The target is a STAS domain-containing protein from Streptomyces. Its binding site spans two helical stretches and nearby loops, mixing hydrophobic and polar side chains with exposed backbone. The binder is a nanobody, numbered sequentially along its chain. All structures and outcomes here are computed predictions, untested by experiment.

Target sequence: MESPKVTVRSDADGVYVVSCAGEFDQDTIGELGTICARLDSGAKLLVLDVKNVAFADSSFLNTLIRLRNTRPLVLEGPLPDQLSRLLTLTGALGLFEMRDDDAQAS

Starting nanobody: QVQLVEYGGGSVQAGGYLRLSCVASGSIFSNNVRGWYRQAPGKERELVASILNNGAALYADSVKGRFTISRDNAKNTVYLQMNSLKPEDTAVYYCAALEFTPSDKDYWGQGTQVTVSS

Folding the sequences together gives this model.
Amino acid sequence: MESPKVTVRSDADGVYVVSCAGEFDQDTIGELGTICARLDSGAKLLVLDVKNVAFADSSFLNTLIRLRNTRPLVLEGPLPDQLSRLLTLTGALGLFEMRDDDAQAS
Amino acid sequence: QVQLVEYGGGSVQAGGYLRLSCVASGSIFSNNVRGWYRQAPGKERELVASILNNGAALYADSVKGRFTISRDNAKNTVYLQMNSLKPEDTAVYYCAALEFTPSDKDYWGQGTQVTVSS
């Protein structure tokens, strides 16, 4: 079984992109939480790139809600089908500002 | 095997209140999400409210401030308090338990009718 991967890059002044790949549940969500906690609370924007999330449960959603409530947050899609279903069925989709990967129009 | 049973539906005048409950039997993954959905005749089923295992609650815009979802994990029960009811709240209300496991199982109740008359 492959562990989830979380990587961070600085995209612009005060903007951090955290890329999530793989499977996230209560046993594997810790790395995402740890990485996001290291980012300065004064960061202008956290972008969570979720296009490669293969699986997410309510622990992932809980983490997203906590991040959204504590700092400026945008999700970068497109949303994988399973994550889209999680957000839609829980009513959480409208909580998050979405950003398409179309910023790469080239 | 999981079964969900809704209680508390009925008829009420506009401005009234009802409290729905949804009792689950069987083993549900402990990190499940519980929710209430409704479907009026000729319309698609829509979310009313959901509640995560940690108690975080989410609401459709149309019910915010009027409805409250809560859960009692020890009793495997979820509740929907519906206040200030309007005729447009008339629908069949369904509860659900969503596991979001690799098996991705959804459990739904049979529904309970709520009718709000003016």

Initially, the nanobody's CDR1 hydrogen-bonds to target Asp57, Ser58 and Ser59, CDR2 lies against Leu61, Asn62, Thr90 and Ala92, and CDR3 reaches Phe55, Arg85, Leu86 and Leu89. Each mutant is built from and compared with the template, the best design up to that point. Swapped residues always belong to the binder, and the residues they touch to the target.

The first mutant changes asparagine 53 to serine in CDR2 and glutamate 99 to serine in CDR3. Neither original residue touches the target consistently. By the model, this mutant is far less likely to bind, and it is dropped. No reliable complex emerges, which the original contacts do not explain.

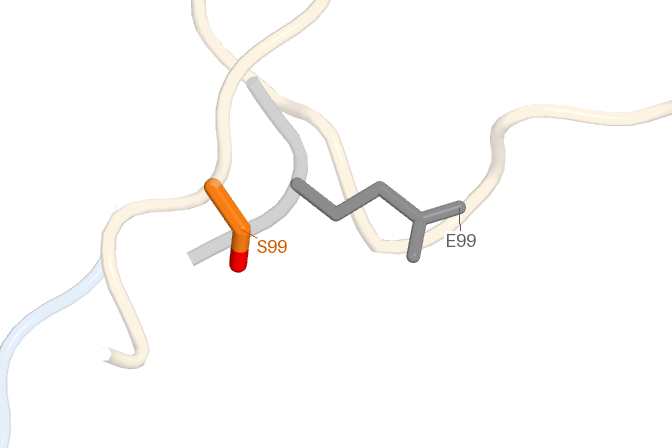
Glutamate 99 to serine, with the old side chain in gray and the new in orange; target residues, blue in these close-ups, are too distant to appear. Dashes in these pictures mark polar contacts in a single prediction; the text counts only contacts that most of the models share.

Two CDR2 swaps follow, leucine 52 to tyrosine and leucine 58 to serine. Leu52 rests against target Leu61, and Leu58 against Thr90 and Ala92. The modelled interface improves, and this mutant becomes the template. Tyr52 contacts Leu61, Ile65, Ala92 and Leu95 and hydrogen-bonds to the backbone of Thr90 and Ala92, while binder Ser58 bonds to the Gly91 backbone. Tyrosine probably suits a hydrophobic patch edged with exposed backbone, though the serine may contribute too. Elsewhere, binder Phe29 gains contact with target Gln26, and Phe100 loses target Arg85.

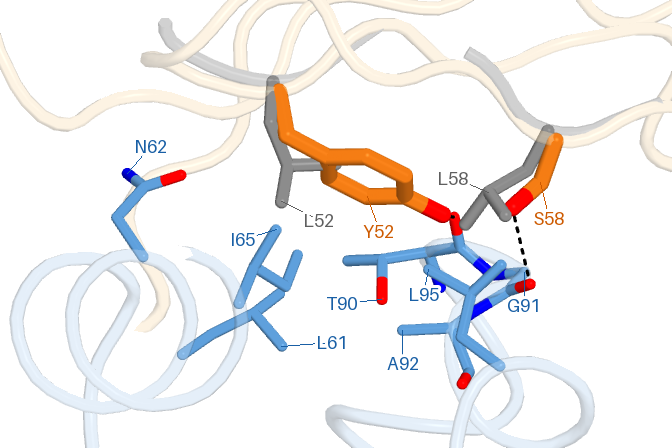
Leucine 52 to tyrosine and leucine 58 to serine, beside target Leu61, Ile65, Thr90, Gly91, Ala92 and Leu95.

The next mutant combines valine 33 to alanine in CDR1 with tyrosine 52 to phenylalanine. Val33 touches target Thr90, and Tyr52 holds the patch just described. A much weaker binder is expected, so the template stays. The model cannot place this mutant with confidence. Phenylalanine lacks the hydrogen-bonding hydroxyl and alanine offers less bulk to Thr90; either loss could matter.

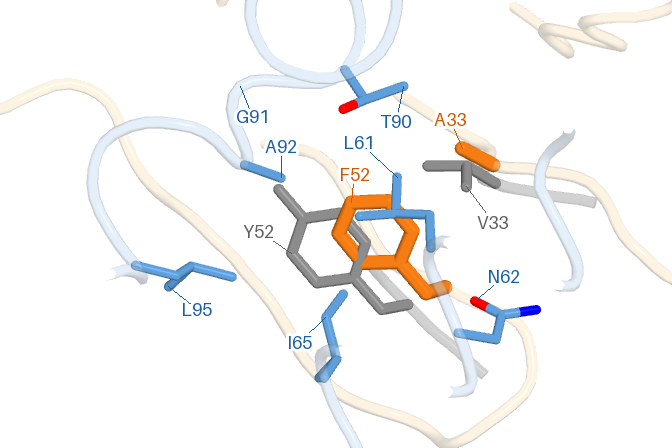
Tyrosine 52 to phenylalanine and valine 33 to alanine, near target Leu61, Ile65, Thr90 and Ala92.

Tyrosine 52 to leucine is then paired with asparagine 53 to serine. Tyr52 covers target Leu61, Ile65, Ala92 and Leu95, and Asn53 now lies against Asn62, bonding through backbone. The pair is computed to be strongly unfavorable and is discarded. No dependable binding geometry remains. Leucine served in the starting design, but may be inadequate now that its neighbor at binder position 58 is a small serine.

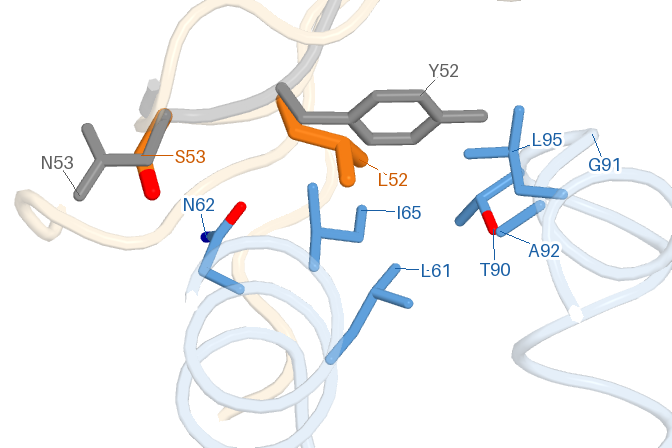
Tyrosine 52 to leucine and asparagine 53 to serine, with target Leu61, Asn62, Ile65 and Ala92.

Another mutant carries asparagine 32 to leucine in CDR1 and asparagine 54 to isoleucine in CDR2. Asn32 only grazes target Ser58 and Asn62, as Asn54 does Ile65, Arg66 and Asn69. The modelled interaction gets weaker, and neither swap is kept. Ile54 settles against Ile65, Arg66 and Asn69, Leu32 remains marginal, and binder Phe29 loses target Gln26. Hydrophobic side chains may gain little on this largely polar rim.

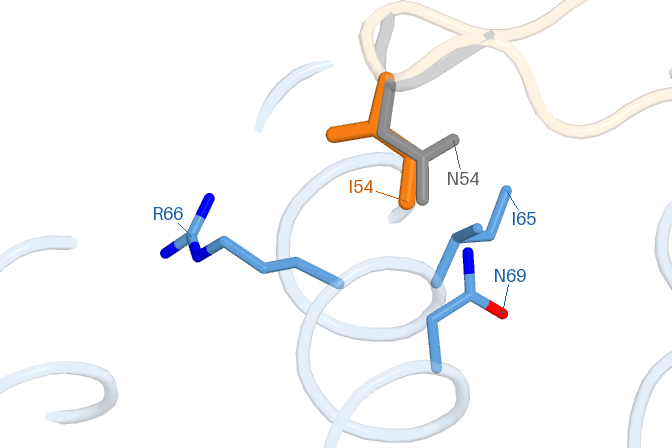
Asparagine 54 to isoleucine, facing target Ile65, Arg66 and Asn69.

In CDR3, a single swap takes proline 102 to lysine. The proline lies against target Phe55. This mutant is expected to be a stronger binder and takes over as the template. Lys102 keeps the Phe55 contact and adds a salt bridge to Glu23. The gain probably comes from a side chain long enough to pass along the aromatic ring and bring a positive charge to the acid.

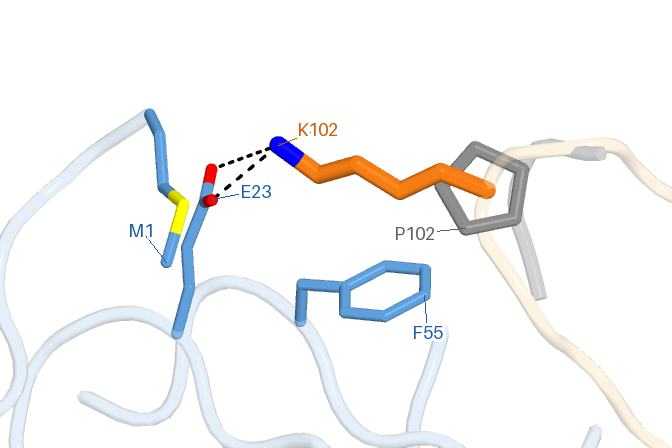
Proline 102 to lysine, with target Glu23 and Phe55.

Tyrosine 52 to arginine comes next, with threonine 101 to asparagine in CDR3. Tyr52 fills its hydrophobic patch and bonds to the backbone of target Thr90, Gly91 and Ala92, while Thr101 just brushes Phe55 and Asp57. The modelled interface deteriorates sharply, leaving the template unchanged. The complex is too uncertain to assign contacts. Burying arginine's charge among hydrophobic residues is a plausible cause, although Asn101 is not tested separately.

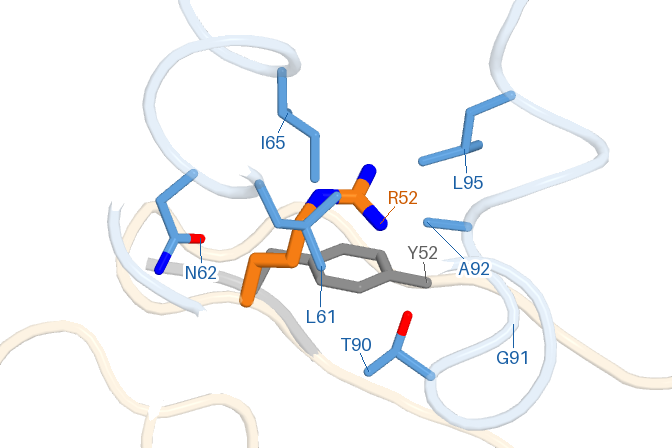
Tyrosine 52 to arginine, among target Leu61, Ile65, Ala92 and Leu95.

The following mutant joins alanine 57 to threonine in CDR2 with glutamate 99 to serine. Ala57 has no stable partner, and Glu99 now bonds through its backbone to target Ser58. By the model, this mutant is more likely to bind, and it becomes the template. Ser99 preserves the backbone bonding, Thr57 lightly touches target Leu95, and binder Asn31 gains a hydrogen bond to target Ser59. Removing a negative charge near target Asp57 may help, but neither swap is isolated. The serine at 99 also appeared in the first mutant, so its effect seems to depend on context.

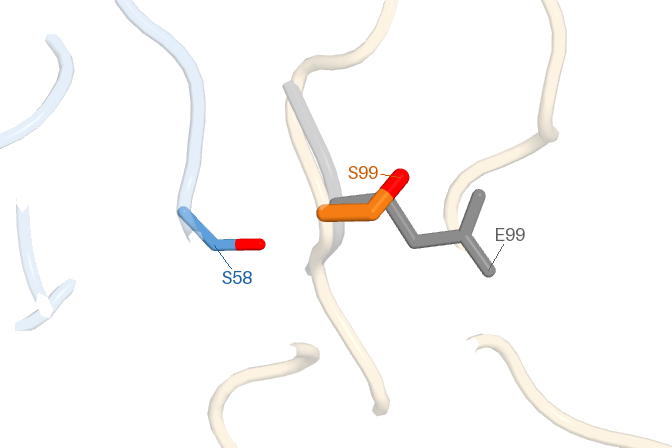
Glutamate 99 to serine, beside target Ser58.

Asparagine 53 to serine is now combined with threonine 101 to serine. Asn53 contacts target Asn62, and Thr101 rests on Asp57. The modelled interaction is essentially unchanged, and the template is retained. Ser53 keeps the Asn62 contacts and adds a hydrogen bond, while Ser101 only skims Phe55 and Asp57. Small polar residues appear acceptable at both positions in this template.

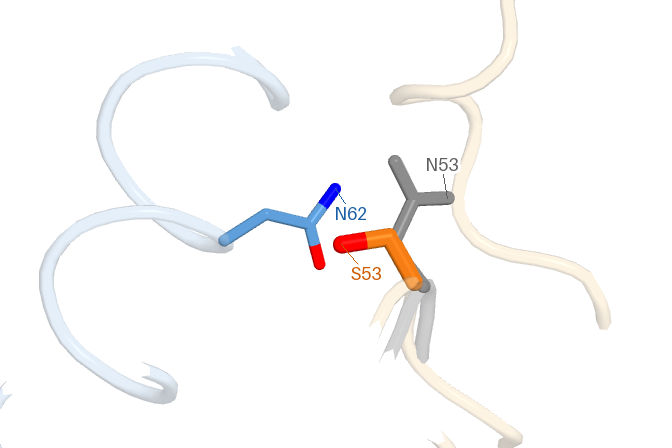
Asparagine 53 to serine, next to target Asn62.

A further mutant has tyrosine 52 to leucine and lysine 102 to arginine. Tyr52 occupies the patch around target Leu61, and Lys102 engages Glu23 and Phe55. It is expected to be a far weaker binder and is set aside. No credible complex is predicted. Arginine conserves the charge, so suspicion falls more on losing tyrosine's ring and hydroxyl, without clearing the arginine.

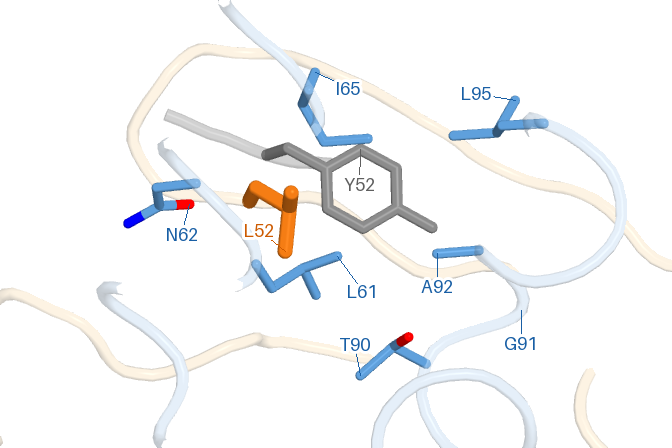
Tyrosine 52 to leucine, near target Leu61, Ile65, Ala92 and Leu95.

Threonine 101 to arginine and lysine 102 to leucine are tried together. Thr101 touches target Asp57, and Lys102 pairs with Glu23 while lying on Phe55. The combination is computed to be highly unfavorable and is not adopted. The binder's position becomes uncertain. Leucine cannot form the salt bridge, and a bulky arginine one residue earlier may not substitute for it.

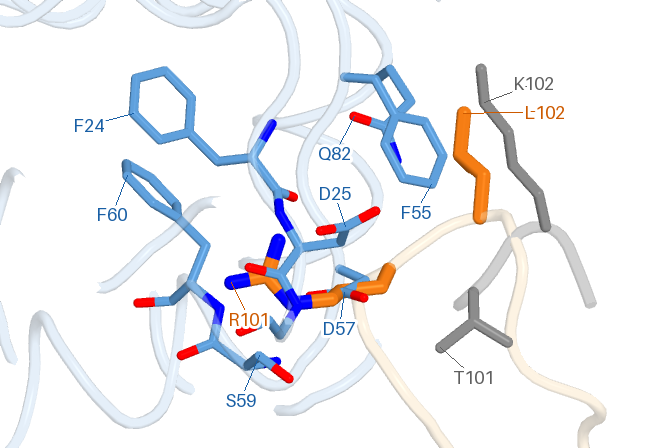
Lysine 102 to leucine and threonine 101 to arginine, with target Asp25, Phe55, Asp57 and Phe60.

Threonine 101 to serine is then made alone, at the contact with target Asp57. The swap is computed to be roughly neutral, and the template stands. Ser101 makes only slight contact with Phe55 and Asp57, suggesting that threonine's methyl group adds little. By extension, the serine at 53 that accompanied it earlier is probably near neutral too.

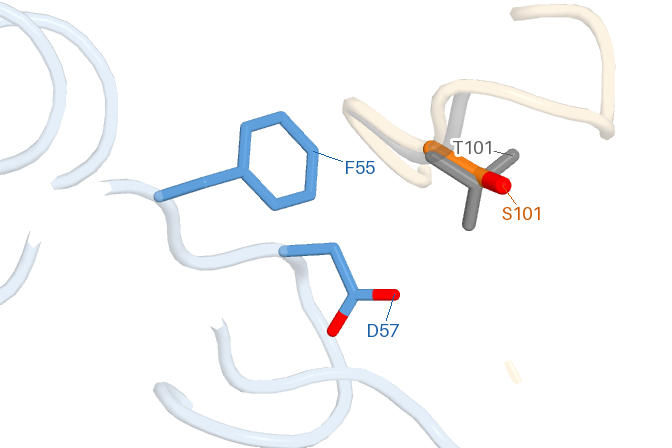
Threonine 101 to serine, alongside target Phe55 and Asp57.

Also in CDR3, serine 99 to aspartate accompanies phenylalanine 100 to leucine. Ser99 bonds through backbone to target Ser58, and Phe100 nestles against Asp57, Leu86, Leu89 and Thr90. The modelled interaction gets much weaker, and both swaps are dropped. The model settles on no reliable arrangement. Leucine may underfill the space the ring occupied. Aspartate could add repulsion from target Asp57, although earlier templates tolerate glutamate here.

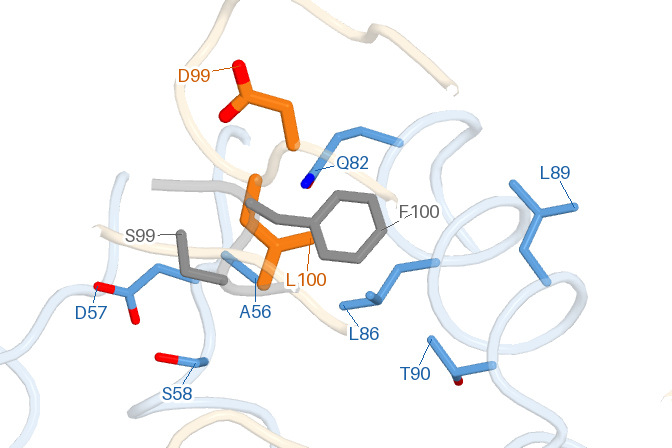
Phenylalanine 100 to leucine and serine 99 to aspartate, near target Asp57, Ser58, Leu86 and Leu89.

The next pairing is serine 58 to asparagine and lysine 102 to histidine. Binder Ser58 bonds to the backbone of target Gly91, and Lys102 meets Glu23 and Phe55. Binding is far less likely by the model, so the template remains. No trustworthy interface is obtained. Histidine, shorter and mostly uncharged, would be a poor partner for Glu23, and asparagine may not reproduce serine's hydrogen-bond geometry.

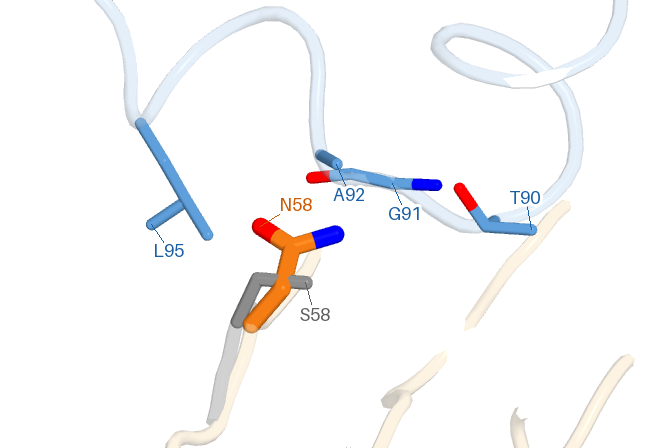
Serine 58 to asparagine, by target Thr90, Gly91, Ala92 and Leu95.

Tyrosine 52 to histidine is coupled with leucine 98 to tryptophan in CDR3. Tyr52 spans the hydrophobic patch and adjoining backbone, whereas Leu98 scarcely reaches target Ser58. The modelled interface deteriorates greatly, and the mutant is discarded. Its placement is unresolved. Histidine may be too short and polar to replace tyrosine, or tryptophan too large for its position.

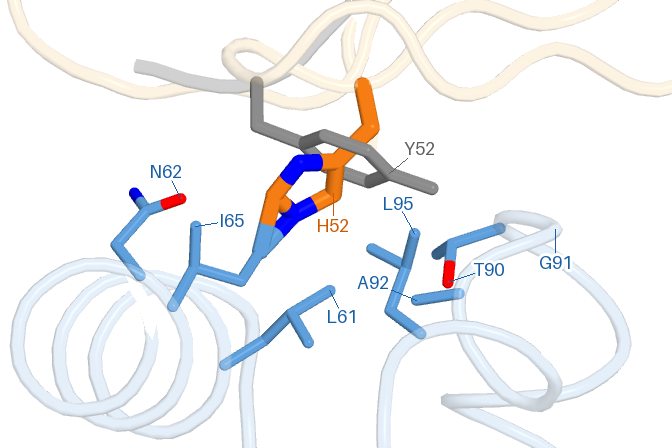
Tyrosine 52 to histidine, with target Leu61, Ile65, Thr90 and Ala92.

Valine 33 to isoleucine is tested with leucine 98 to lysine. Val33 sits against target Thr90, and Leu98 grazes target Ser58. This mutant is expected to be a much weaker binder and is not kept. Again the model finds no convincing complex. Isoleucine may crowd Thr90, or lysine may bring an unpaired charge into the interface.

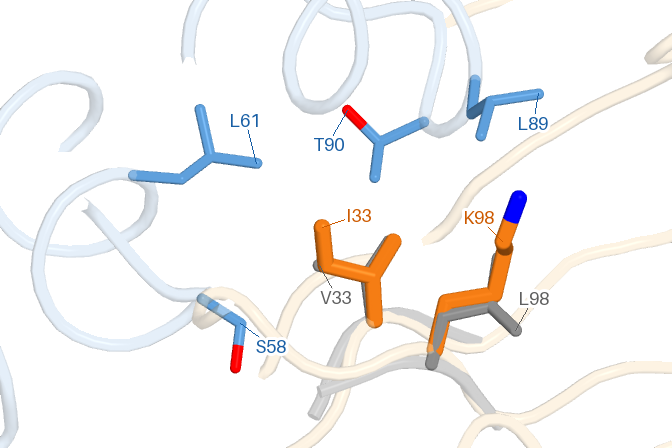
Valine 33 to isoleucine and leucine 98 to lysine, near target Ser58, Leu61, Leu89 and Thr90.

The best design overall carries leucine 52 to tyrosine, alanine 57 to threonine, leucine 58 to serine, glutamate 99 to serine and proline 102 to lysine. It is expected to be a far stronger binder than the start, with a confidently modelled interface.

Final nanobody: QVQLVEYGGGSVQAGGYLRLSCVASGSIFSNNVRGWYRQAPGKERELVASIYNNGATSYADSVKGRFTISRDNAKNTVYLQMNSLKPEDTAVYYCAALSFTKSDKDYWGQGTQVTVSS

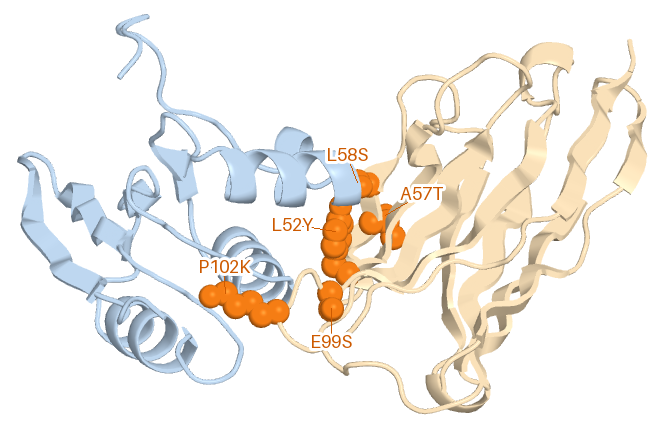
The final complex, with the target in pale blue, the binder in pale orange and side chains that differ from the start as orange spheres.

For this target, the predictions favor tyrosine at binder position 52, covering target Leu61, Ile65, Ala92 and Leu95 while bonding to the backbone from Thr90 to Ala92. They favor lysine at 102 for Glu23 and Phe55, the only gain traced to a single swap. The preferred interface also places Phe100 against target Leu86 and Leu89, and Val33 against Thr90. Binder Tyr37, Ser50 and Ser58 supply hydrogen bonds to the target backbone from Leu89 to Gly91, while Asn31, Asn53 and Ser99 engage the polar face formed by target Ser58, Ser59 and Asn62. Small polar residues suffice at 53 and 101.

The predictions argue against replacing Tyr52, Lys102, Phe100 or Val33, putting a bulky or charged residue at 98, and making 32 and 54 hydrophobic. Each of these cautions rests on paired swaps, so the responsibility of any one residue remains an inference.